The starting design is a 70-residue helical minibinder against bacterial mycothiol acetyltransferase. It rests mainly through helices 3 and 4 on a target loop rich in prolines and aromatic residues.

Target sequence: MKPSSESPVIALRSPAHAADWLATRTIFSEYAASLAVDLCFQNFDQELADLPGEYAEPRGALLLAWVDGAVAGCCALRPFDACDYANAAEMKRLYVRPAYRGLGLGRLLTEGILDAARAAAYHCVLLDTLDDMEAARALYEDLGFVEIPPYYHNPHAGAHYLKVDIV

Starting binder: QLTPAEVRRMIANDPVGREAAQMVRDFFPGRRLDEALRAYERDFAWLVERGYTVNEAAQHLKRILERQAR

A model of the two together, with the target as the first chain:
Amino acid sequence: MKPSSESPVIALRSPAHAADWLATRTIFSEYAASLAVDLCFQNFDQELADLPGEYAEPRGALLLAWVDGAVAGCCALRPFDACDYANAAEMKRLYVRPAYRGLGLGRLLTEGILDAARAAAYHCVLLDTLDDMEAARALYEDLGFVEIPPYYHNPHAGAHYLKVDIV
Amino acid sequence: QLTPAEVRRMIANDPVGREAAQMVRDFFPGRRLDEALRAYERDFAWLVERGYTVNEAAQHLKRILERQAR
């Protein structure tokens, strides 16, 4: 392989135009298809139909990662009041397309979402992750997420529940 | 480490544990039920192994199921 003499151009941006929202629905559908589990228990079809839905600014956020002008990944943040933690948000839908893995996009997307949570003045960010997502779990631990008691009932036995404080 | 049989006995012997198990049955009928009950059992075991009493674990899981029902 002859690499380019230049690094790929990477950008993180929120959807702004109709084409961006089409790309968002497409990559969210790829995320859902990549999972070993059915997301119907989270009302995923309704979430997709309603985008930006709970991810809308100013309380939410949705980021796309672009590599050389192509959509390569996504992550989103929503307010989450139905828990024991005051002023909490939930991070959801972290996904990097297989062709774009190895570029650090998962970390960039997560850091961008945590920056959005900080800018929106949340005190903490929650997430759940499955046993078979070892790379994501390693990233979360490195970013300061810690395992916490369940904050909702995930019907898949491999779920872990994580939290990071926003200071 | 708690075995699955031990966890099921703990749940069956606690009124709140039985109530939360029934809520899981109500939320996830049909073919998803077995996995949803095992997920409840794993969450229960996780809590007890970290120092929750049987009743405290059951109360915790009932509370999150009640929120989810809203």

That target loop spans E147 to A157, and binder helix 4 also reaches a second loop around target D84. All structures and effects on binding here are a prediction model's judgments, not measurements.

## Mutant 1: W46Y

Problem: Can tyrosine replace tryptophan in helix 3?

Solution: Predicted binding is far weaker. Binder W46 hydrogen-bonds to target E147 and lies against E147, I148 and P149. Tyrosine gives no reliable placement, perhaps because its smaller ring cannot fill both roles.

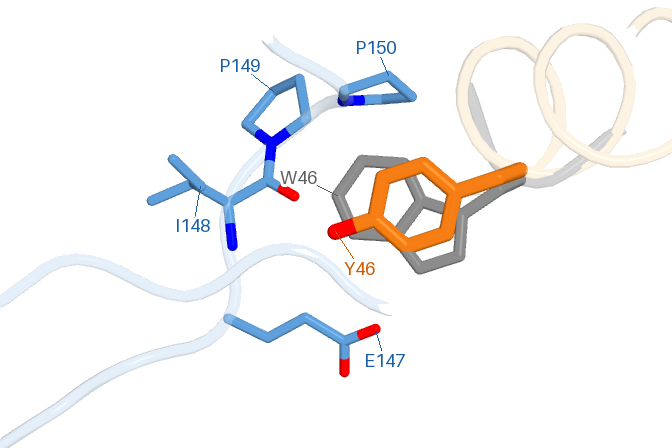
W46Y beside target E147 to P150, with the old side chain gray, the new one orange and target residues blue. Dashes in these pictures mark polar contacts in a single prediction; the text counts only contacts that most of the models share.

## Mutant 2: A39T

Problem: What happens when this helix 3 alanine becomes threonine?

Solution: The edit is computed to be unfavorable. Binder A39 sits against target P155. The mutant's position is uncertain, but a branched side chain may fit poorly there.

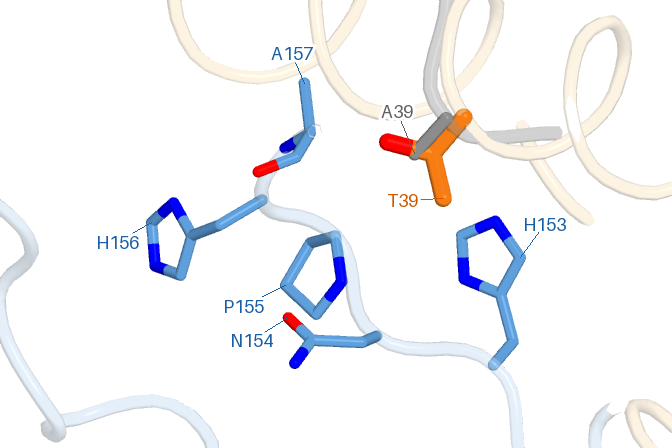
A39T beside target H153 to A157.

## Mutant 3: W46H

Problem: How does histidine fare at position 46?

Solution: The mutant is much less likely to bind, by the model, and has no dependable pose. Histidine can donate a hydrogen bond, but probably covers too little of target E147 to P149.

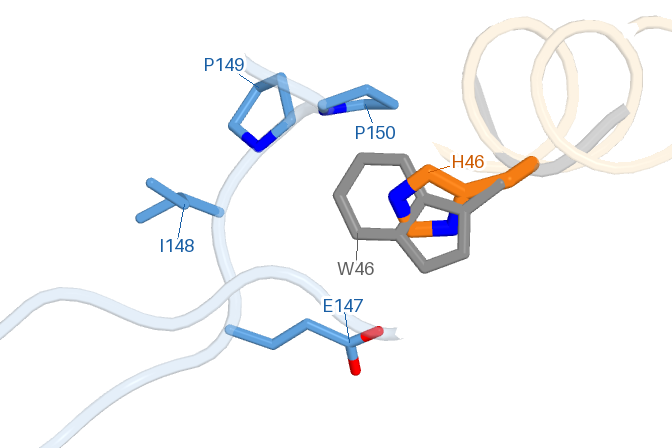
W46H laid onto the earlier design's pose, near target E147 to P150.

## Mutant 4: A39W

Problem: What does tryptophan do at position 39?

Solution: Predicted binding falls sharply. The model cannot settle the binder in place, plausibly because two fused rings overfill the space alanine occupies against target P155.

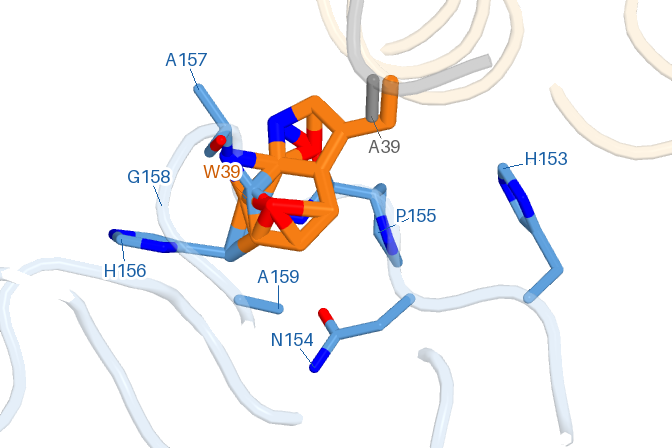
A39W beside target H153 to A159.

## Mutant 5: L47F

Problem: Does an aromatic ring suit this helix 3 position?

Solution: It is computed to be strongly unfavorable. Binder L47 rests on target P149. Phenylalanine is also hydrophobic, so the trouble may be shape, though the mutant's pose is too uncertain to tell.

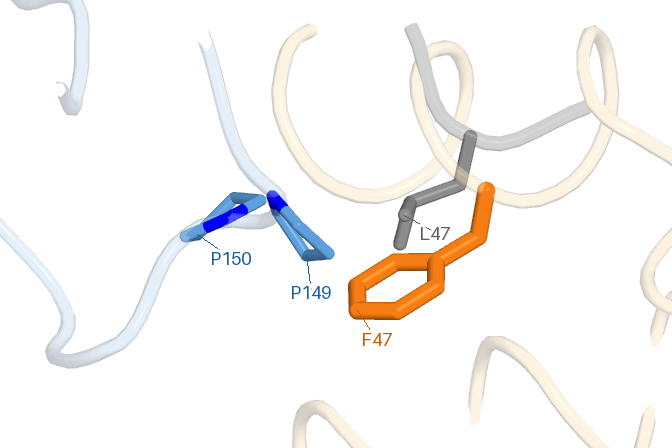
L47F beside target P149 and P150.

## Mutant 6: D43I

Problem: What if a helix 3 aspartate becomes hydrophobic?

Solution: Predicted binding is much weaker. Binder D43 contacts target P150, while the mutant has no trustworthy arrangement. The site may need a compact, polar side chain.

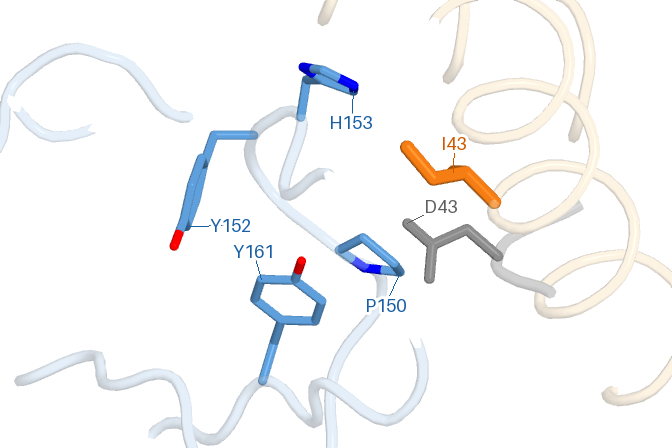
D43I among target P150, Y152, H153 and Y161.

## Mutant 7: R42K

Problem: Does it matter which positive side chain sits here in helix 3?

Solution: Predicted binding is stronger with lysine, and this mutant replaces the start as the current lead. Binder R42 forms a salt bridge with target D131 and a hydrogen bond to the A157 backbone. K42 gives up both, still touches target A157 and bonds to the A159 backbone. Its smaller charged tip may fit this stretch better.

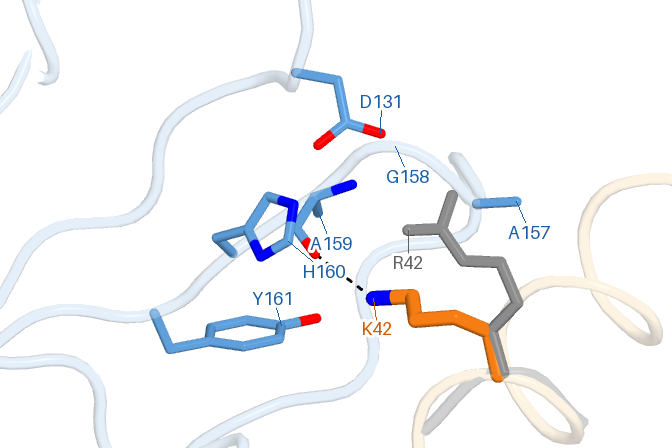
R42K near target D131 and A157 to Y161.

## Mutant 8: Y40M

Problem: What follows when a helix 3 tyrosine becomes methionine?

Solution: The edit is computed to be favorable and joins R42K in the current lead. Both side chains only graze target H153, and binder L61 loses contact with target P150, so the contacts do not explain the gain.

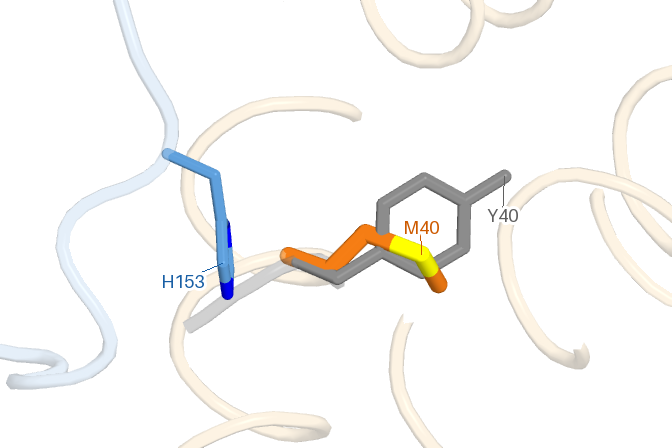
Y40M beside target H153.

## Mutant 9: A39T

Problem: How does threonine at 39 behave alongside R42K + Y40M?

Solution: Predicted binding is far weaker. In the current lead, A39 nestles against target P155, H156 and A157. T39 hydrogen-bonds to their backbone and touches target H153 and H156, while binder K42 loses its packing on target A157. The new bonds apparently cannot offset a poorer fit.

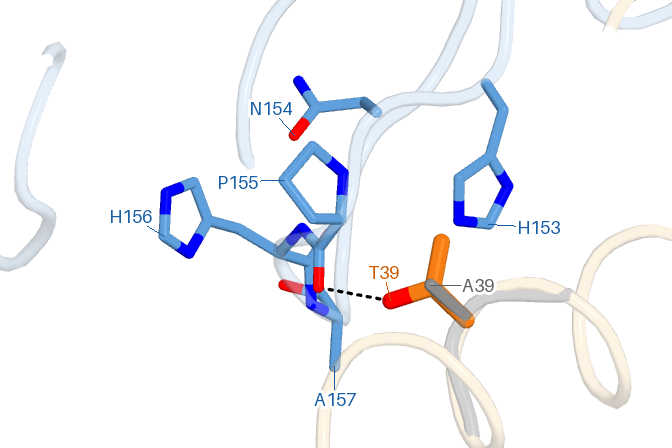
A39T next to target H153 to A157.

## Mutant 10: E35S

Problem: What comes of shortening this helix 3 glutamate to serine?

Solution: Predicted binding is about the same, so E35 stays. It lies against target H156 and bonds to the A157 backbone. Serine bonds to the target P155 backbone instead, which may compensate.

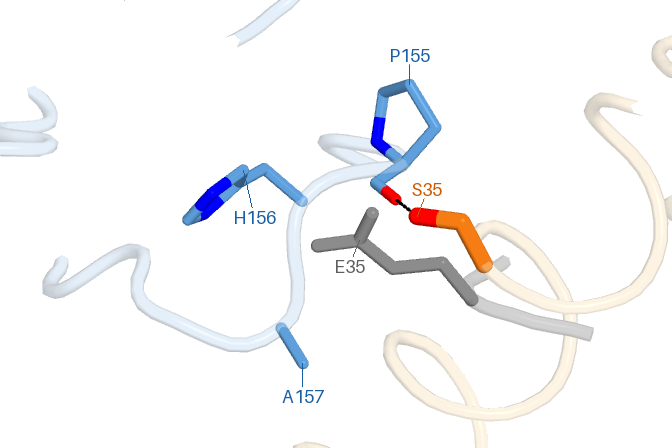
E35S beside target P155, H156 and A157.

## Mutant 11: W46N

Problem: Can asparagine serve at position 46?

Solution: By the model, binding is far less likely, and no credible pose emerges. A small amide can hydrogen-bond, but presumably cannot replace the broad ring lying on target E147 to P149.

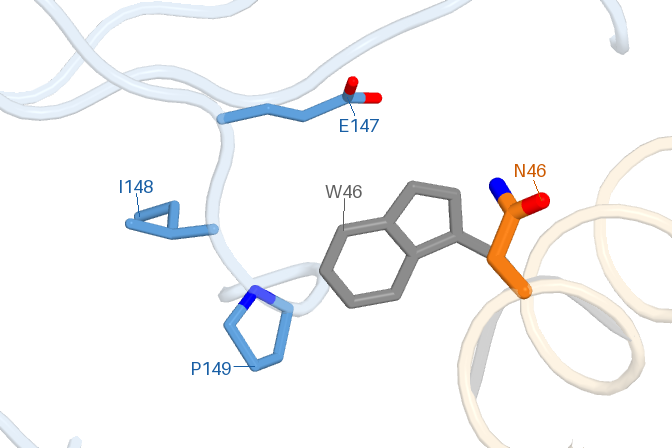
W46N laid onto the earlier design's pose, near target E147 to P149.

## Mutant 12: F28Y

Problem: What does adding a hydroxyl to this binder loop residue do?

Solution: The edit is computed to be roughly neutral and is not kept. Either ring rests on target H153 and P155, suggesting the hydroxyl matters little, although binder I64 gains contact with target H153.

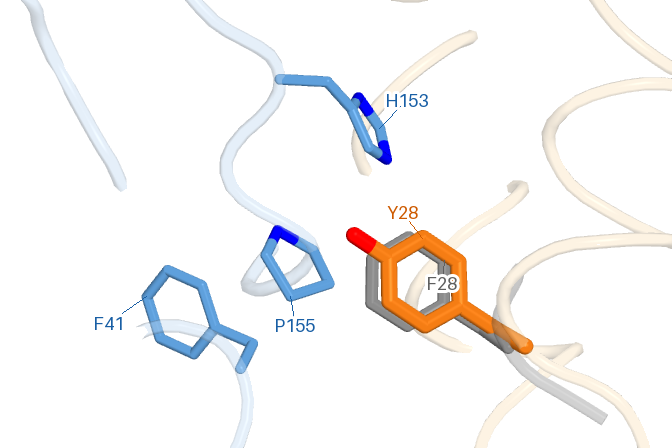
F28Y among target F41, H153 and P155.

## Mutant 13: R32M

Problem: How does methionine compare with arginine early in helix 3?

Solution: The mutant is more likely to bind, by the model, making R42K + Y40M + R32M the current lead. Binder R32 only brushes target C40 and F41. M32 settles against target P155, and binder A36 gains a backbone-to-backbone hydrogen bond with that proline. A nonpolar chain probably suits the proline ring better.

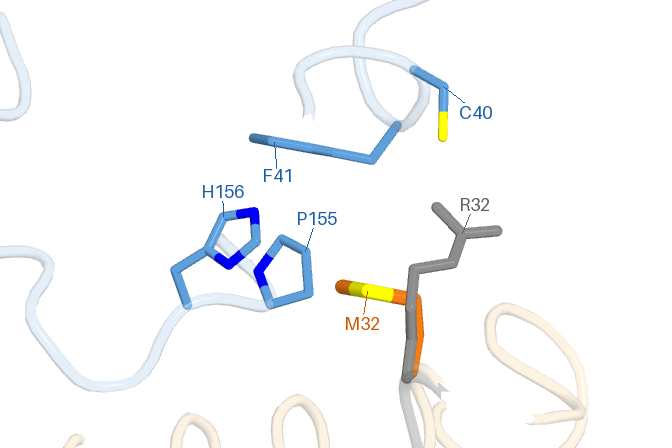
R32M among target C40, F41, P155 and H156.

## Mutant 14: R67Y

Problem: What if this helix 4 arginine becomes tyrosine?

Solution: Predicted binding hardly changes, and R67 stays. Tyrosine keeps the contacts with target A82 and C83 but trades the D84 salt bridge for packing and a hydrogen bond at D81. Binder R70 gains a salt bridge to target D81, while binder L47 loses target P150. These changes may cancel.

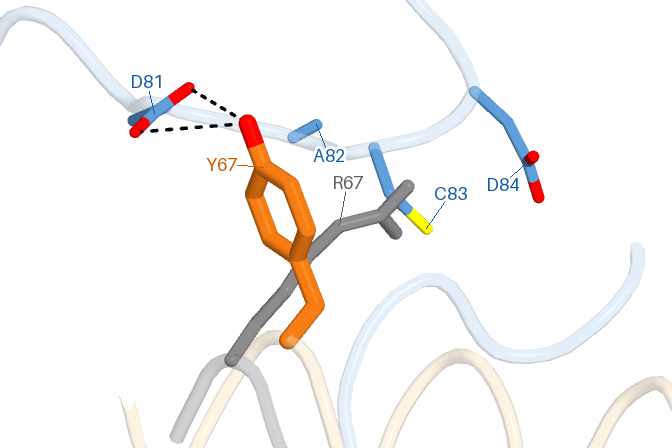
R67Y beside target D81 to D84.

## Mutant 15: W46H

Problem: How does histidine at 46 do in the current lead?

Solution: It is computed to be highly unfavorable. H46 merely skims target E147 and I148, without tryptophan's hydrogen bond or its contact with target P149. This supports a need for the larger ring.

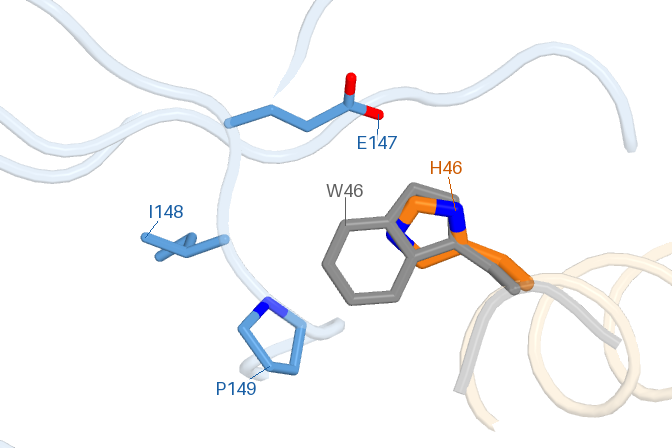
W46H beside target E147, I148 and P149.

## Mutant 16: A36L

Problem: What is the effect of enlarging this helix 3 alanine to leucine?

Solution: Predicted binding drops steeply. L36 keeps its backbone bond to target H153 and still touches P155, but loses the backbone bond to that proline. Binder V24, F28 and E35 lose their packing on target H153, P155 and H156, respectively, as though the bulk props the surfaces apart.

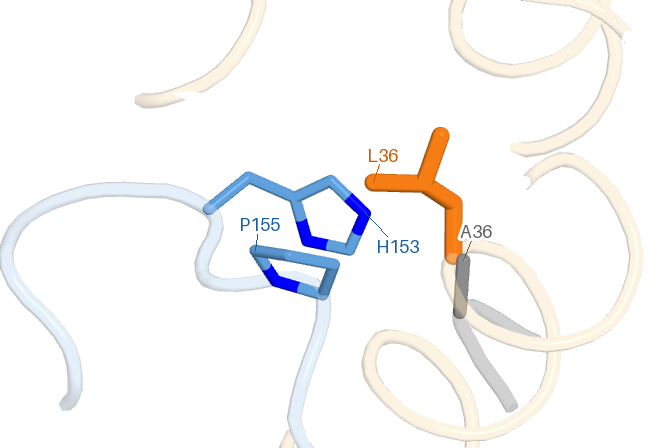
A36L beside target H153 and P155.

## Mutant 17: R63N

Problem: Can asparagine stand in for this helix 4 arginine?

Solution: Predicted binding is weaker. Binder R63 forms a salt bridge with target D84. Asparagine makes no lasting contact, probably because it is shorter and uncharged.

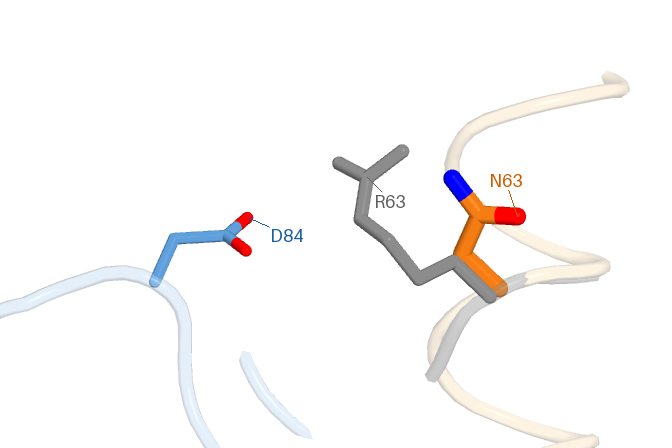
R63N beside target D84.

## Mutant 18: V24Y

Problem: How does tyrosine fare in place of a helix 2 valine?

Solution: The model finds binding less likely. Y24 keeps valine's contact with target H153 and adds a hydrogen bond to it. However, binder A36 loses its bond to that histidine, binder A39 its packing on target H156, and binder D43 its bond to target Y161. The large ring may displace helix 3.

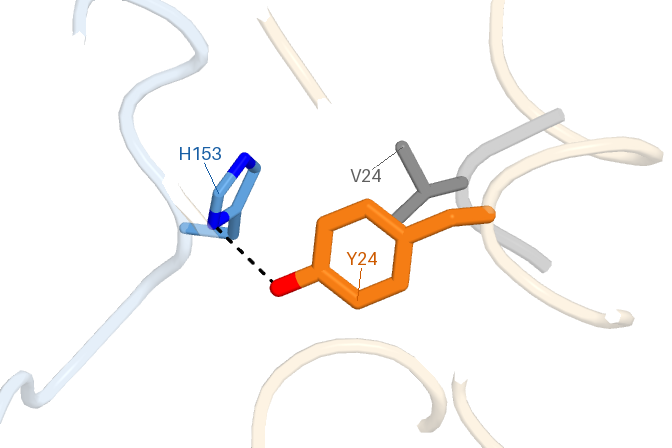
V24Y beside target H153.

## Mutant 19: M32S

Problem: What does serine do at position 32?

Solution: Predicted binding is much weaker. Serine lacks methionine's contact with target P155. Binder E35 lets go of target H156 and A157, and binder A36 loses its bond to target H153. New contacts elsewhere, including a salt bridge from binder K42 to target D131, apparently do not compensate.

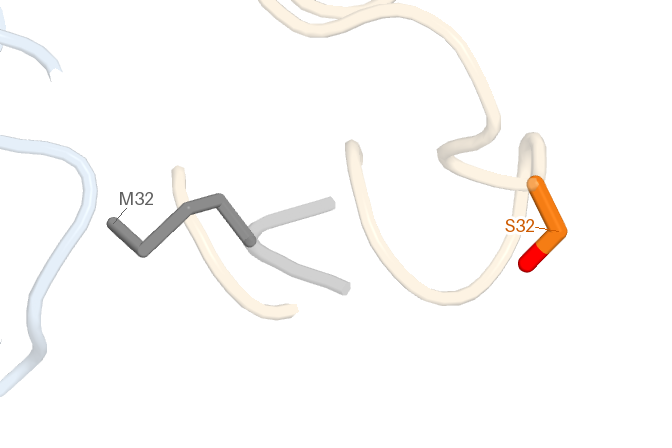
M32S, with the old binder laid onto the new pose.

## The resulting design

The overall best is R32M + Y40M + R42K, with a confidently modelled interface and far stronger predicted binding than the start.

Final binder: QLTPAEVRRMIANDPVGREAAQMVRDFFPGRMLDEALRAMEKDFAWLVERGYTVNEAAQHLKRILERQAR

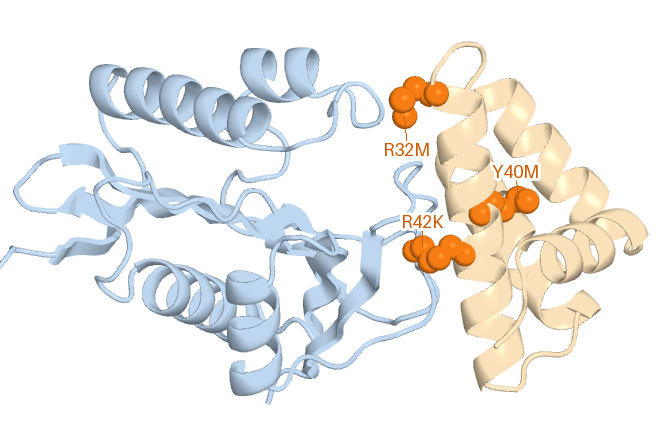
The whole final complex, with the target pale blue, the binder pale orange and side chains that differ from the start as orange spheres.

## What this target wants

The predictions favor a close fit along target E147 to A157. At one end, they prefer binder W46 for its broad ring and hydrogen bond, with aliphatic L47 and polar D43 nearby. Around target H153 and P155, they favor small binder residues at 24, 36 and 39, with nonpolar methionine at 32, and accept either phenylalanine or tyrosine at 28.

Binder K42 is preferred to arginine near the target backbone, and R63 supplies a positive charge for target D84. Binder M40 is favored for unclear reasons, while positions 35 and 67 tolerate the substitutions tried.

By the model, the changes to avoid are shrinking binder W46 or M32, enlarging V24, A36, A39 or L47, making D43 hydrophobic and neutralizing R63. An added hydrogen bond is not predicted to help when it disturbs the surrounding fit.